User: An exposed methionine on a strand marks this site on a DeoR-family transcription repressor from Pasteurellaceae. How does my 94-residue minibinder sit against it?

Target: MNENFRHKKLLSILEAKQMLSTLEIMELLNVSPATARRDINKLSEQNKLRKVRNGVEAIHSCIVQVSEPTTITQLAEKTRIAKMASNLCRDDDSIIMTCGTTMQLLGQQLCGRNVQIITNSLPLANYLIEQHDDVVIMGGQYNKEKKVTLSLNQQKEFVYAANIMFTSGRSFTTDGLFKTDMIIANSEAQMSYKANKYVVLLDSSKLDAEVGMLFRDIRKIDLLITGKEADATVIKKLREQGLEIMLA

Starting binder: GREEIIEEALNLLYMLYFILARYAPEEARKIRIKIKRMVRRGDFSAKSFRELLDEFKKLSKEVEKKMSEKDREEAEELLRELEKAIKELEEEEQ

Computed backbone of the complex, before any changes:
């Protein structure tokens, strides 16, 4: 197995597991301790992983900065959703991404690809500006608690144009997408943008309850991506409304 | 199981739509309407999926000279994966 193949395999497994010990790397790649350390050092120098005590972690493990603690099961589902969402993006696309854990994971999937990423999330922007070529940070008043820029949108001369807008929320029903944070919801409603597709990313746990205020009518949502853990009866009801749904 | 094959086929249809709509938005939209109709009726037969596969194959061929090499290769892989899923669904229906 040549060096390039080892590095691709290591990074692929690390993305899924988030952390690997040096011993695990030796076993997975079938290499000596010296070779494992050399590979780790090269990838760390390339900023593709982070060295930690007795191992490595994914460079993208900044999820703690974005949201409340997330269980390993919730993280796995959100990661599958983000991976599937990233596969909808094509080279030269412009993509709007709002705040949240799933958006952070999507940004990690898109990082380094030939796409423009437009975001109001400072944690996502901070992650991307050192590692991604084309980042647009939406201007506005920074809210320290929410870690987002809030749209001022008092000047209607600038319109963000995107091929796809990705967003999340608190819950989803046959009426559409609900949000509970009215400061964020109001700011997002005032965003001056146009997008060819509006795609909602939500893990399956958010499909069972009507919580908060209706933010976007189901008829204005082009696609929902959720996990295969979703209740089949709920998915059937949503599809009967004409909603397109991918299960990750 | 049958349900997993159906969901995989739907995911592949949507991925094909996202690629091809970039090069032929109106023709791709016509196929998307048929997908929505299939889903609304709950008509997840292998025959229904094969009809959509054939339409995407035709569209992909029509726009192949406009497509980037990367997008063309991915569309071809997705078409092949969809055909494989449909064959599995046909076997389930026998």
């Amino acid at each position: 197995m040549n060096e390039n193949f080892r590095h691709k395999k290591l990074l692929s497994i690390l993305e899924a597991k988030q952390m690997l010990s040096t011993l695990e790397i030796m076993e997975l790649l079938n290499v000596s301790p010296a070779t494992a350390r050399r590979d780790i050092n090269k990838l760390s120098e390339q900023n593709k992983l982070r060295k930690v005590r007795n191992g490595v972690e994914a460079i993208h493990s900044c999820i703690v900065q974005v949201s409340e603690p997330t269980t390993i099961t919730q993280l796995a589902e959100k990661t599958r959703i983000a991976k599937m969402a990233s596969n909808l993006c094509r080279d030269d696309d412009s993509i709007i991404m709002t705040c949240g854990t799933t958006m952070q994971l999507l940004g990690q999937q898109l990082c380094g690809r030939n796409v423009q990423i437009i975001t109001n999330s400072l944690p996502l922007a901070n992650y991307l500006i050192e590692q991604h070529d084309d980042v647009v940070i939406m201007g506005g008043q920074y809210n320290k608690e929410k870690k987002v820029t809030l749209s001022l949108n008092q000047q209607k001369e600038f319109v963000y144009a995107a091929n796809i807008m990705f967003t999340s929320g608190r819950s989803f029903t046959t009426d559409g997408l609900f949000k509970t944070d009215m400061i964020i919801a109001n700011s997002e409603a005032q965003m001056s943008y146009k997008a060819n597709k509006y795609v909602v990313l939500l893990d399956s746990s958010k499909l069972d309850a009507e919580v908060g205020m209706l933010f976007r009518d189901i008829r204005k949502i082009d696609l929902l991506i959720t996990g295969k853990e979703a209740d089949a009866t709920v998915i059937k009801k949503l599809r009967e409304q004409g909603l397109e749904i991918m299960l990750a | 199981g049958r349900e997993e094959i159906i969901e995989e086929a739907l995911n592949l249809l949507y991925m094909l739509y996202f690629i091809l709509a970039r090069y032929a938005p109106e023709e791709a939209r016509k196929i998307r309407i048929k997908i929505k109709r299939m889903v609304r009726r709950g008509d997840f037969s292998a025959k229904s999926f094969r009809e959509l596969l054939d339409e995407f194959k035709k569209l992909s061929k029509e726009v192949e000279k406009k497509m980037s090499e990367k997008d063309r290769e991915e569309a071809e892989e997705l078409l092949r994966e969809l055909e494989k899923a449909i064959k599995e669904l046909e076997e389930e229906e026998q």

Advisor: That methionine, M246, belongs to a hydrophobic target patch with M84, L88, I164 and L223. The binder's first helix lies across it, while the second and fourth reach charged residues around the rim. All structures and outcomes here are computed predictions, untested by experiment. Each trial is compared with the parent sequence, meaning the best design so far.

User: Is binding impaired by R22->Q?

Advisor: Yes, predicted binding is severely impaired. In the first helix, R22 rests against target R90, hydrogen-bonds to the D91 backbone and forms a salt bridge with D93. Glutamine is shorter and neutral, which probably weakens the grip on this loop, though the variant cannot be placed reliably.

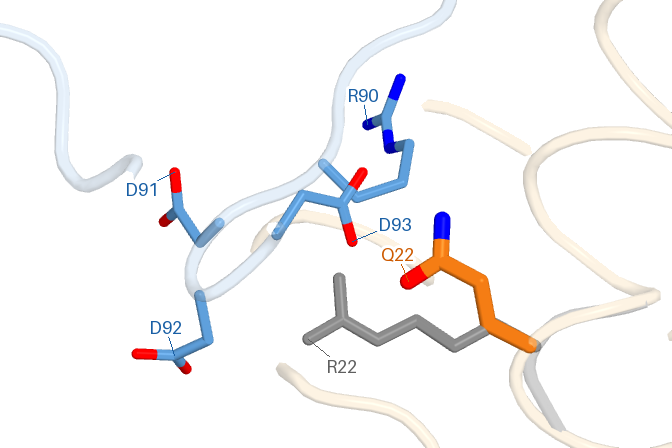
R22->Q is overlaid on the parent pose, with the old side chain gray, the new one orange and target R90, D91, D92 and D93 blue. These views use one predicted model apiece and draw its polar contacts as dashes; the text follows the consensus of the predictions, so the two can differ.

User: Does L10->A give better affinity than the parent sequence has?

Advisor: No, far poorer predicted affinity. L10, in the first helix, only grazes target R239, yet the alanine variant has no dependable pose. So slight a contact does not explain the loss.

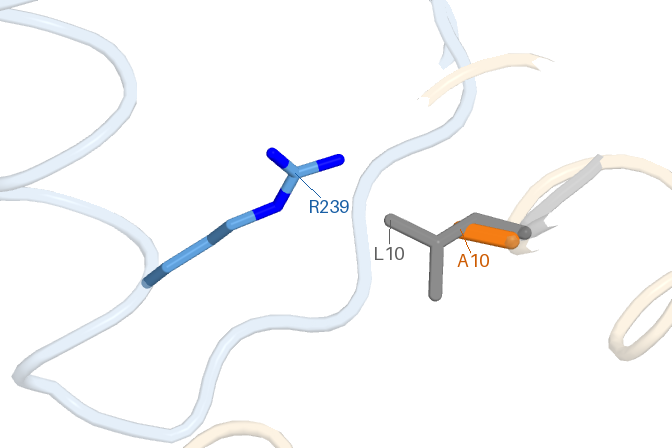
L10->A is shown beside target R239.

User: How does binding shift, if at all, with E7->R + Y17->T + R32->A + E74->T?

Advisor: It shifts far downward in the prediction, and the placement becomes uncertain. In the parent sequence, E7 pairs with target R239, R32 with target D222 and E244, and E74 with target R90, while Y17 hydrogen-bonds to target K197. Lost charge pairing is a plausible cause, but no single substitution can be blamed.

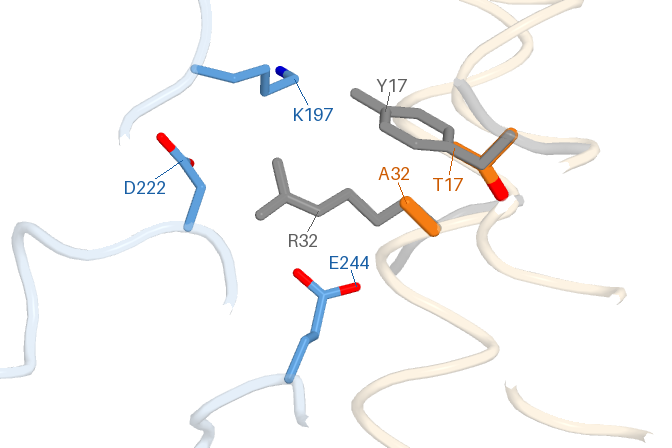
R32->A and Y17->T are overlaid on the parent pose near target K197, D222 and E244.

User: Would you expect K36->Y to loosen the binder's hold?

Advisor: Yes, the modelled hold loosens greatly. K36, in the second helix, lies against target E244, whereas tyrosine meets target G242 instead. A flexible, positive side chain may suit that acidic neighbor better than a ring does.

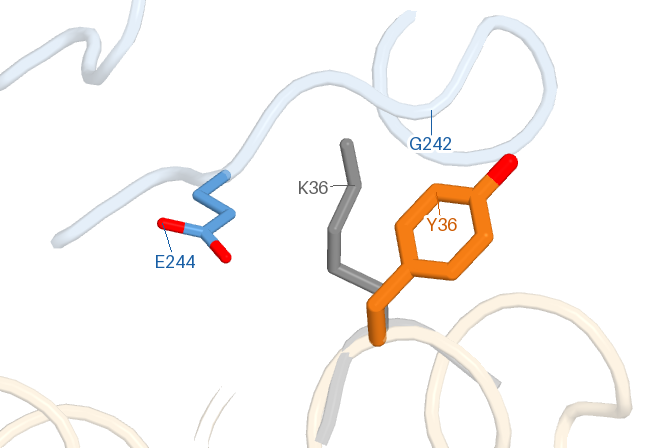
K36->Y is shown with target G242 and E244.

User: Is binding impaired by E7->I + M15->A + F18->Y + E74->D?

Advisor: Yes, heavily, according to the prediction, with no trustworthy pose. Isoleucine cannot keep E7's salt bridge to target R239, and alanine trims M15, which covered target M246. The other substitutions alter the ring in the hydrophobic patch and the acid facing target R90. Their separate effects cannot be read from this trial.

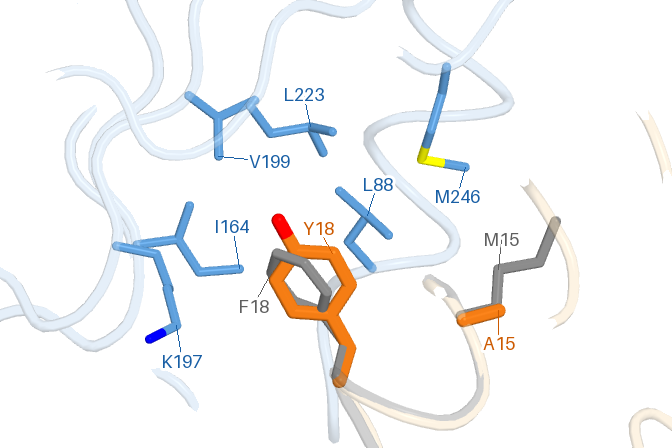
F18->Y and M15->A are overlaid on the parent pose near target L88, I164, L223 and M246.

User: Does L10->E improve affinity?

Advisor: No, computed affinity is far poorer. A glutamate near target R239 might seem a natural partner, but no clear binding arrangement emerges. Since alanine also fared badly, leucine's hydrophobic bulk may support the binder's own structure.

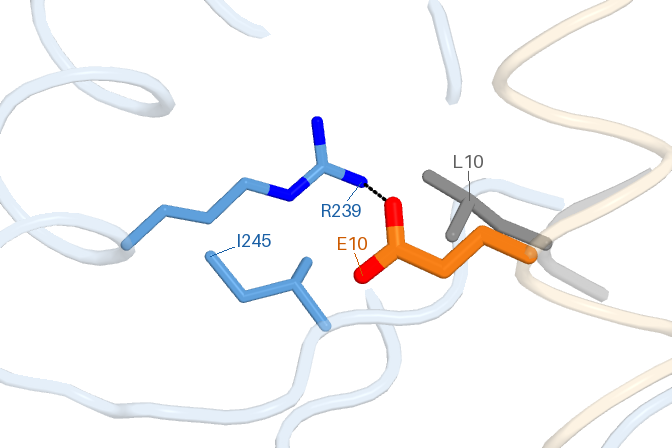
L10->E is shown near target R239 and I245.

User: Which way, if any, does binding shift with R40->D?

Advisor: Predicted binding shifts sharply downward. R40, in the second helix, only brushes target E240, Q241 and G242, and aspartate only brushes target R239. Reversing the charge near E240 could be unfavorable, but these faint contacts leave the cause open.

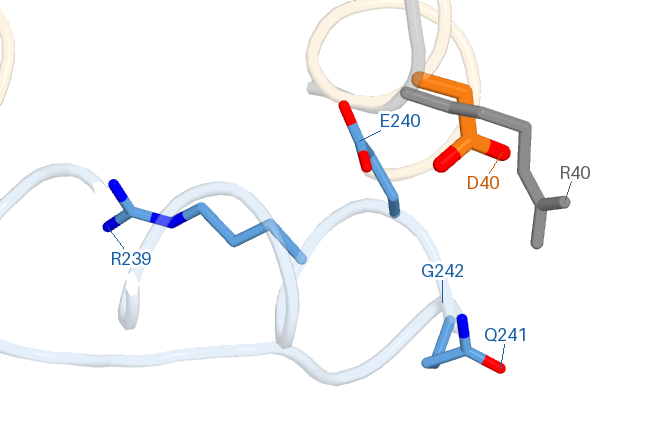
R40->D is shown with target R239, E240, Q241 and G242.

User: Would K36->S loosen the hold?

Advisor: Yes, it is expected to loosen a great deal. Serine gains a hydrogen bond to target E244 but gives up lysine's packing against it. Together with the tyrosine result, this suggests that lysine's reach and charge matter more than an added hydrogen bond.

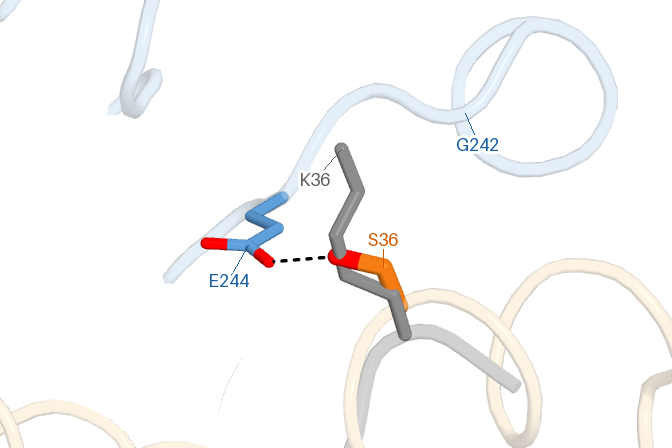
K36->S is shown beside target G242 and E244.

User: Is binding impaired by N11->Q?

Advisor: Yes, modelled binding is badly impaired. N11, in the first helix, nestles against target M84 and M246 and hydrogen-bonds to the L247 backbone. Glutamine keeps the amide but yields no reliable pose. Backbone atoms have little freedom to adjust, so one extra methylene may spoil the fit.

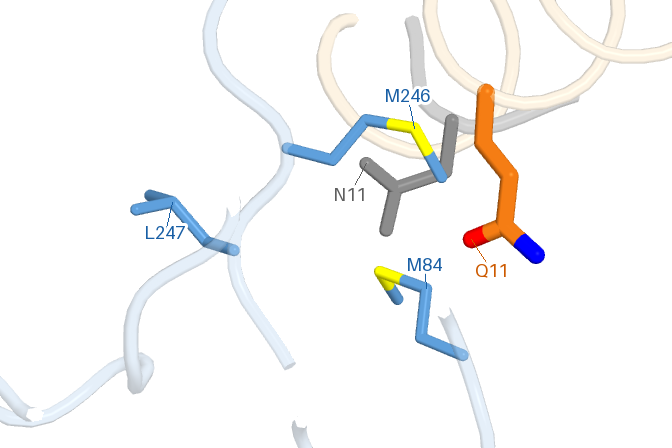
N11->Q is shown with target M84, M246 and L247.

User: Does E74->D alone give better affinity?

Advisor: Yes, better predicted affinity, and this variant replaces the starting binder as the parent sequence. In the fourth helix, aspartate keeps the salt bridge with target R90 and also packs against it. The shorter acid may hold that arginine more snugly. Its earlier appearance in a losing combination concealed this benefit.

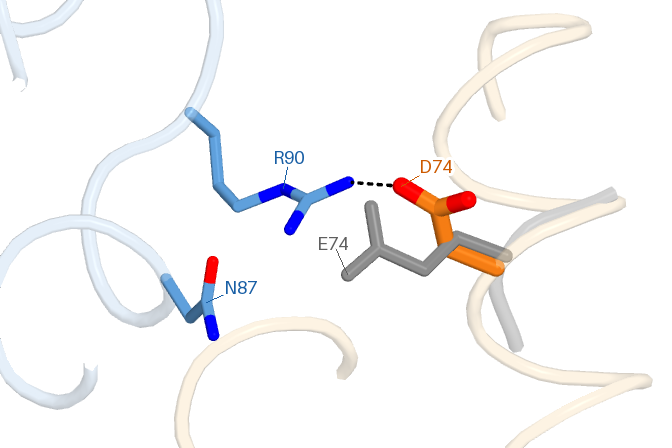
E74->D is shown near target N87 and R90.

User: How does binding shift, if at all, with R32->Y?

Advisor: It is predicted to shift far downward. From the second helix, R32 forms salt bridges with target D222 and E244 and hydrogen-bonds to the D222 backbone, despite sitting near the target's positive K197. Tyrosine leaves the pose unresolved. Losing the acidic partners probably outweighs any relief from repulsion.

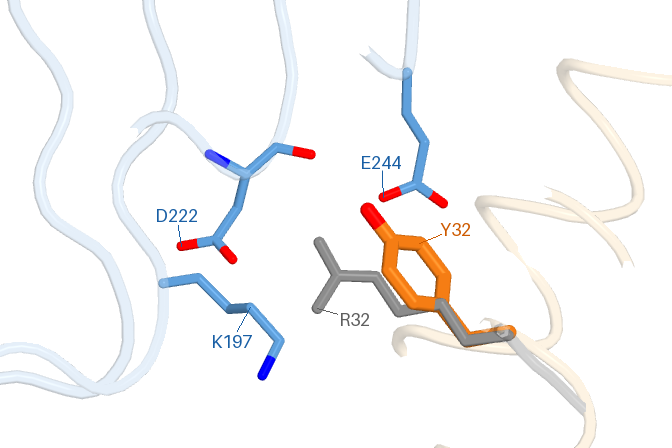
R32->Y is overlaid on the parent pose near target K197, D222 and E244.

User: With D74 in place, would you expect L10->A to loosen the hold?

Advisor: Yes, the computed hold again loosens greatly. Alanine makes no lasting target contact. Elsewhere, binder R32 loses its hydrogen bond to target D222, and binder D74 stops packing against target R90. These distant changes hint that L10 helps position the helices.

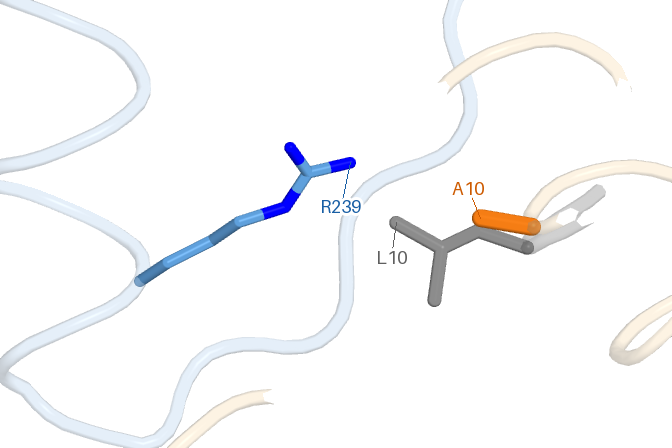
L10->A is shown next to target R239.

User: Is binding impaired by F18->Y on its own?

Advisor: Not at all; predicted binding is enhanced, and Y18 joins D74 in the parent sequence. This first-helix ring still sits against target L88, I164, K197 and L223, though no longer V199. Binder Y14 also loses contact with target L223, and binder R22 loses a hydrogen bond to the target's L88 backbone. The hydroxyl gains no evident partner, so the contacts do not explain the improvement.

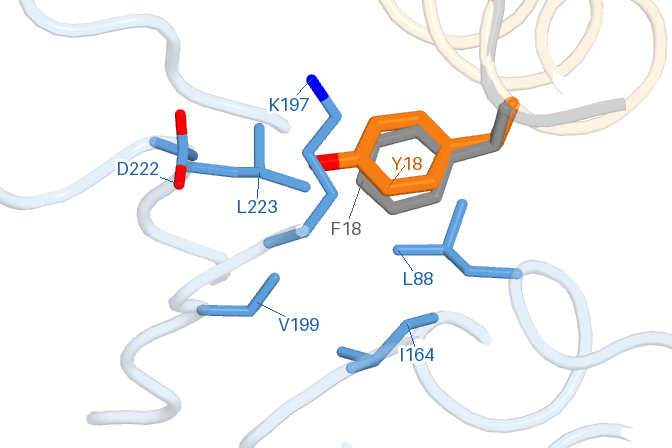
F18->Y is shown among target L88, I164, K197, V199 and L223.

User: Does Y14->I give better affinity than that parent sequence?

Advisor: No, much poorer modelled affinity. Y14, in the first helix, covers target E244 and M246. Isoleucine keeps M246 but trades E244 for L223, and binder M15 loses touch with target M84. The smaller, branched side chain may seat the helix differently in this sequence.

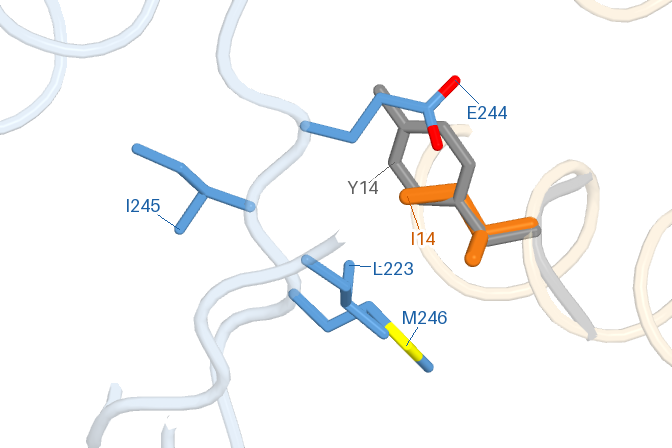
Y14->I is shown with target L223, E244, I245 and M246.

User: What shift in binding, if any, comes with N11->F + Y18->L + R22->N + R32->N?

Advisor: A large downward shift is predicted, with no convincing pose. The binder gives up the amide that bonds to target L247, the ring in the hydrophobic patch, and the arginines that pair with target D93, D222 and E244. Any of these losses could contribute.

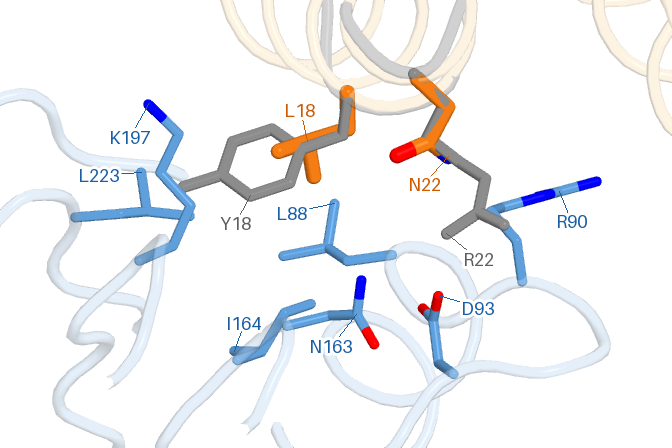
Y18->L and R22->N are overlaid on the parent pose near target L88, R90, D93, I164 and L223.

User: Would G1->S + E7->D + Y14->I + V39->N loosen the hold?

Advisor: No, it tightens the predicted hold, and all four substitutions enter the parent sequence. Binder position 1, in a loop, makes no persistent target contact either way. D7 preserves the salt bridge with target R239 and the packing against L247, and N39, in the second helix, leans on target R239 as valine did. I14 now touches target L223, E244 and M246 together, whereas alone it lost E244. That may help, but no substitution can take sole credit. Binder M15 again loses target M84, so that loss is unlikely to explain the earlier setback by itself.

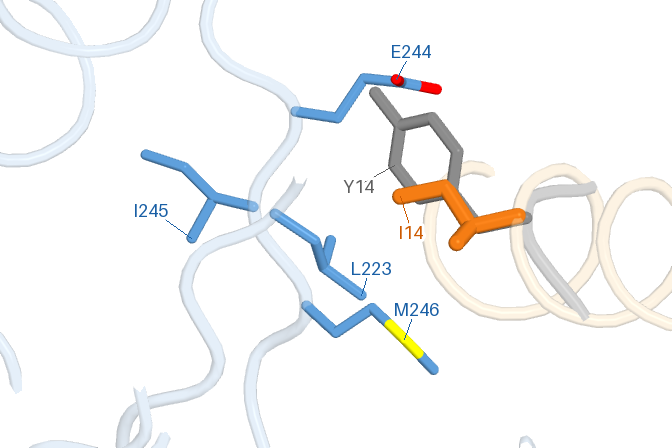
Y14->I is shown against target L223, E244, I245 and M246.

User: Is binding impaired by L10->D + R22->V + N39->T + R40->P?

Advisor: Yes, computed binding is strongly impaired, and the binder has no settled position. L10 and N39 both rested against target R239, while R40 only skimmed that region. Valine cannot reproduce R22's polar bonds to target D91 and D93, and proline may distort the second helix, but the effects cannot be separated.

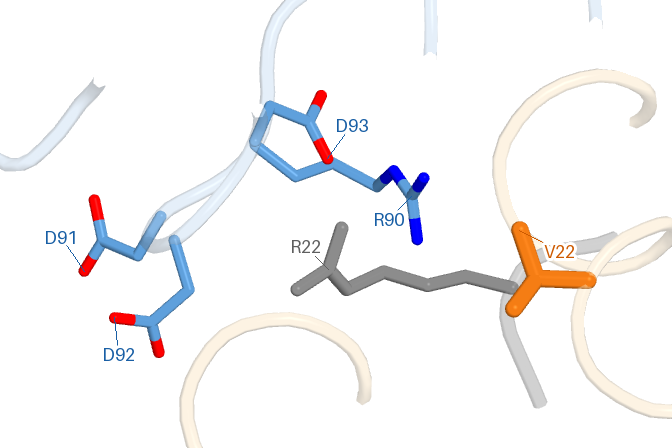
R22->V is shown beside target R90, D91, D92 and D93.

User: Which design comes out best overall?

Advisor: The one carrying G1->S + E7->D + Y14->I + F18->Y + V39->N + E74->D. It is predicted to bind far better than the starting binder, and its interface is modelled with confidence.

Final binder: SREEIIDEALNLLIMLYYILARYAPEEARKIRIKIKRMNRRGDFSAKSFRELLDEFKKLSKEVEKKMSEKDREDAEELLRELEKAIKELEEEEQ

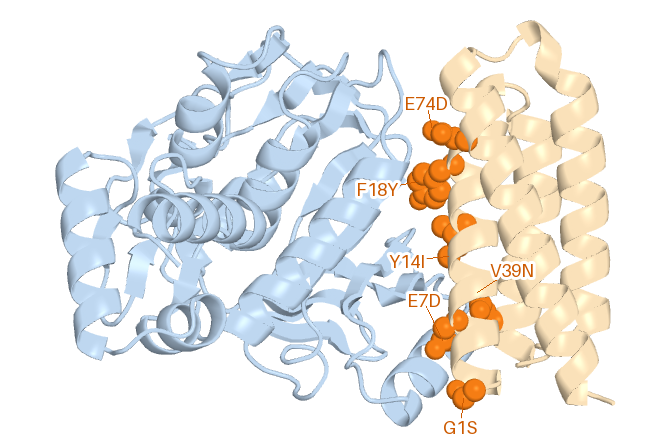
The whole final complex shows the target in pale blue and the binder in pale orange, with side chains that differ from the start as orange spheres.

User: What does this target want from a binder?

Advisor: The predictions favor a first helix that covers the hydrophobic patch. Binder position 18 suits an aromatic ring, with tyrosine ahead of phenylalanine, and M15 lies over target M246. Position 11 suits asparagine's short amide, bonded to the target's L247 backbone. Position 14 depends on context, since isoleucine loses alone but belongs to a winning combination.

Around the patch, they favor complementary charges. Binder R22 meets target D93, binder R32 meets target D222 and E244, and binder K36 lies against that same glutamate. Acids at binder positions 71 and 74 face target R90, with aspartate preferred at 74, and an acid at position 7 faces target R239.

They disfavor neutralizing the binder's R22, R32 or K36, or lengthening N11. They also disfavor shrinking L10 or putting an acid at position 10 or 40, even though both positions make little contact with the target.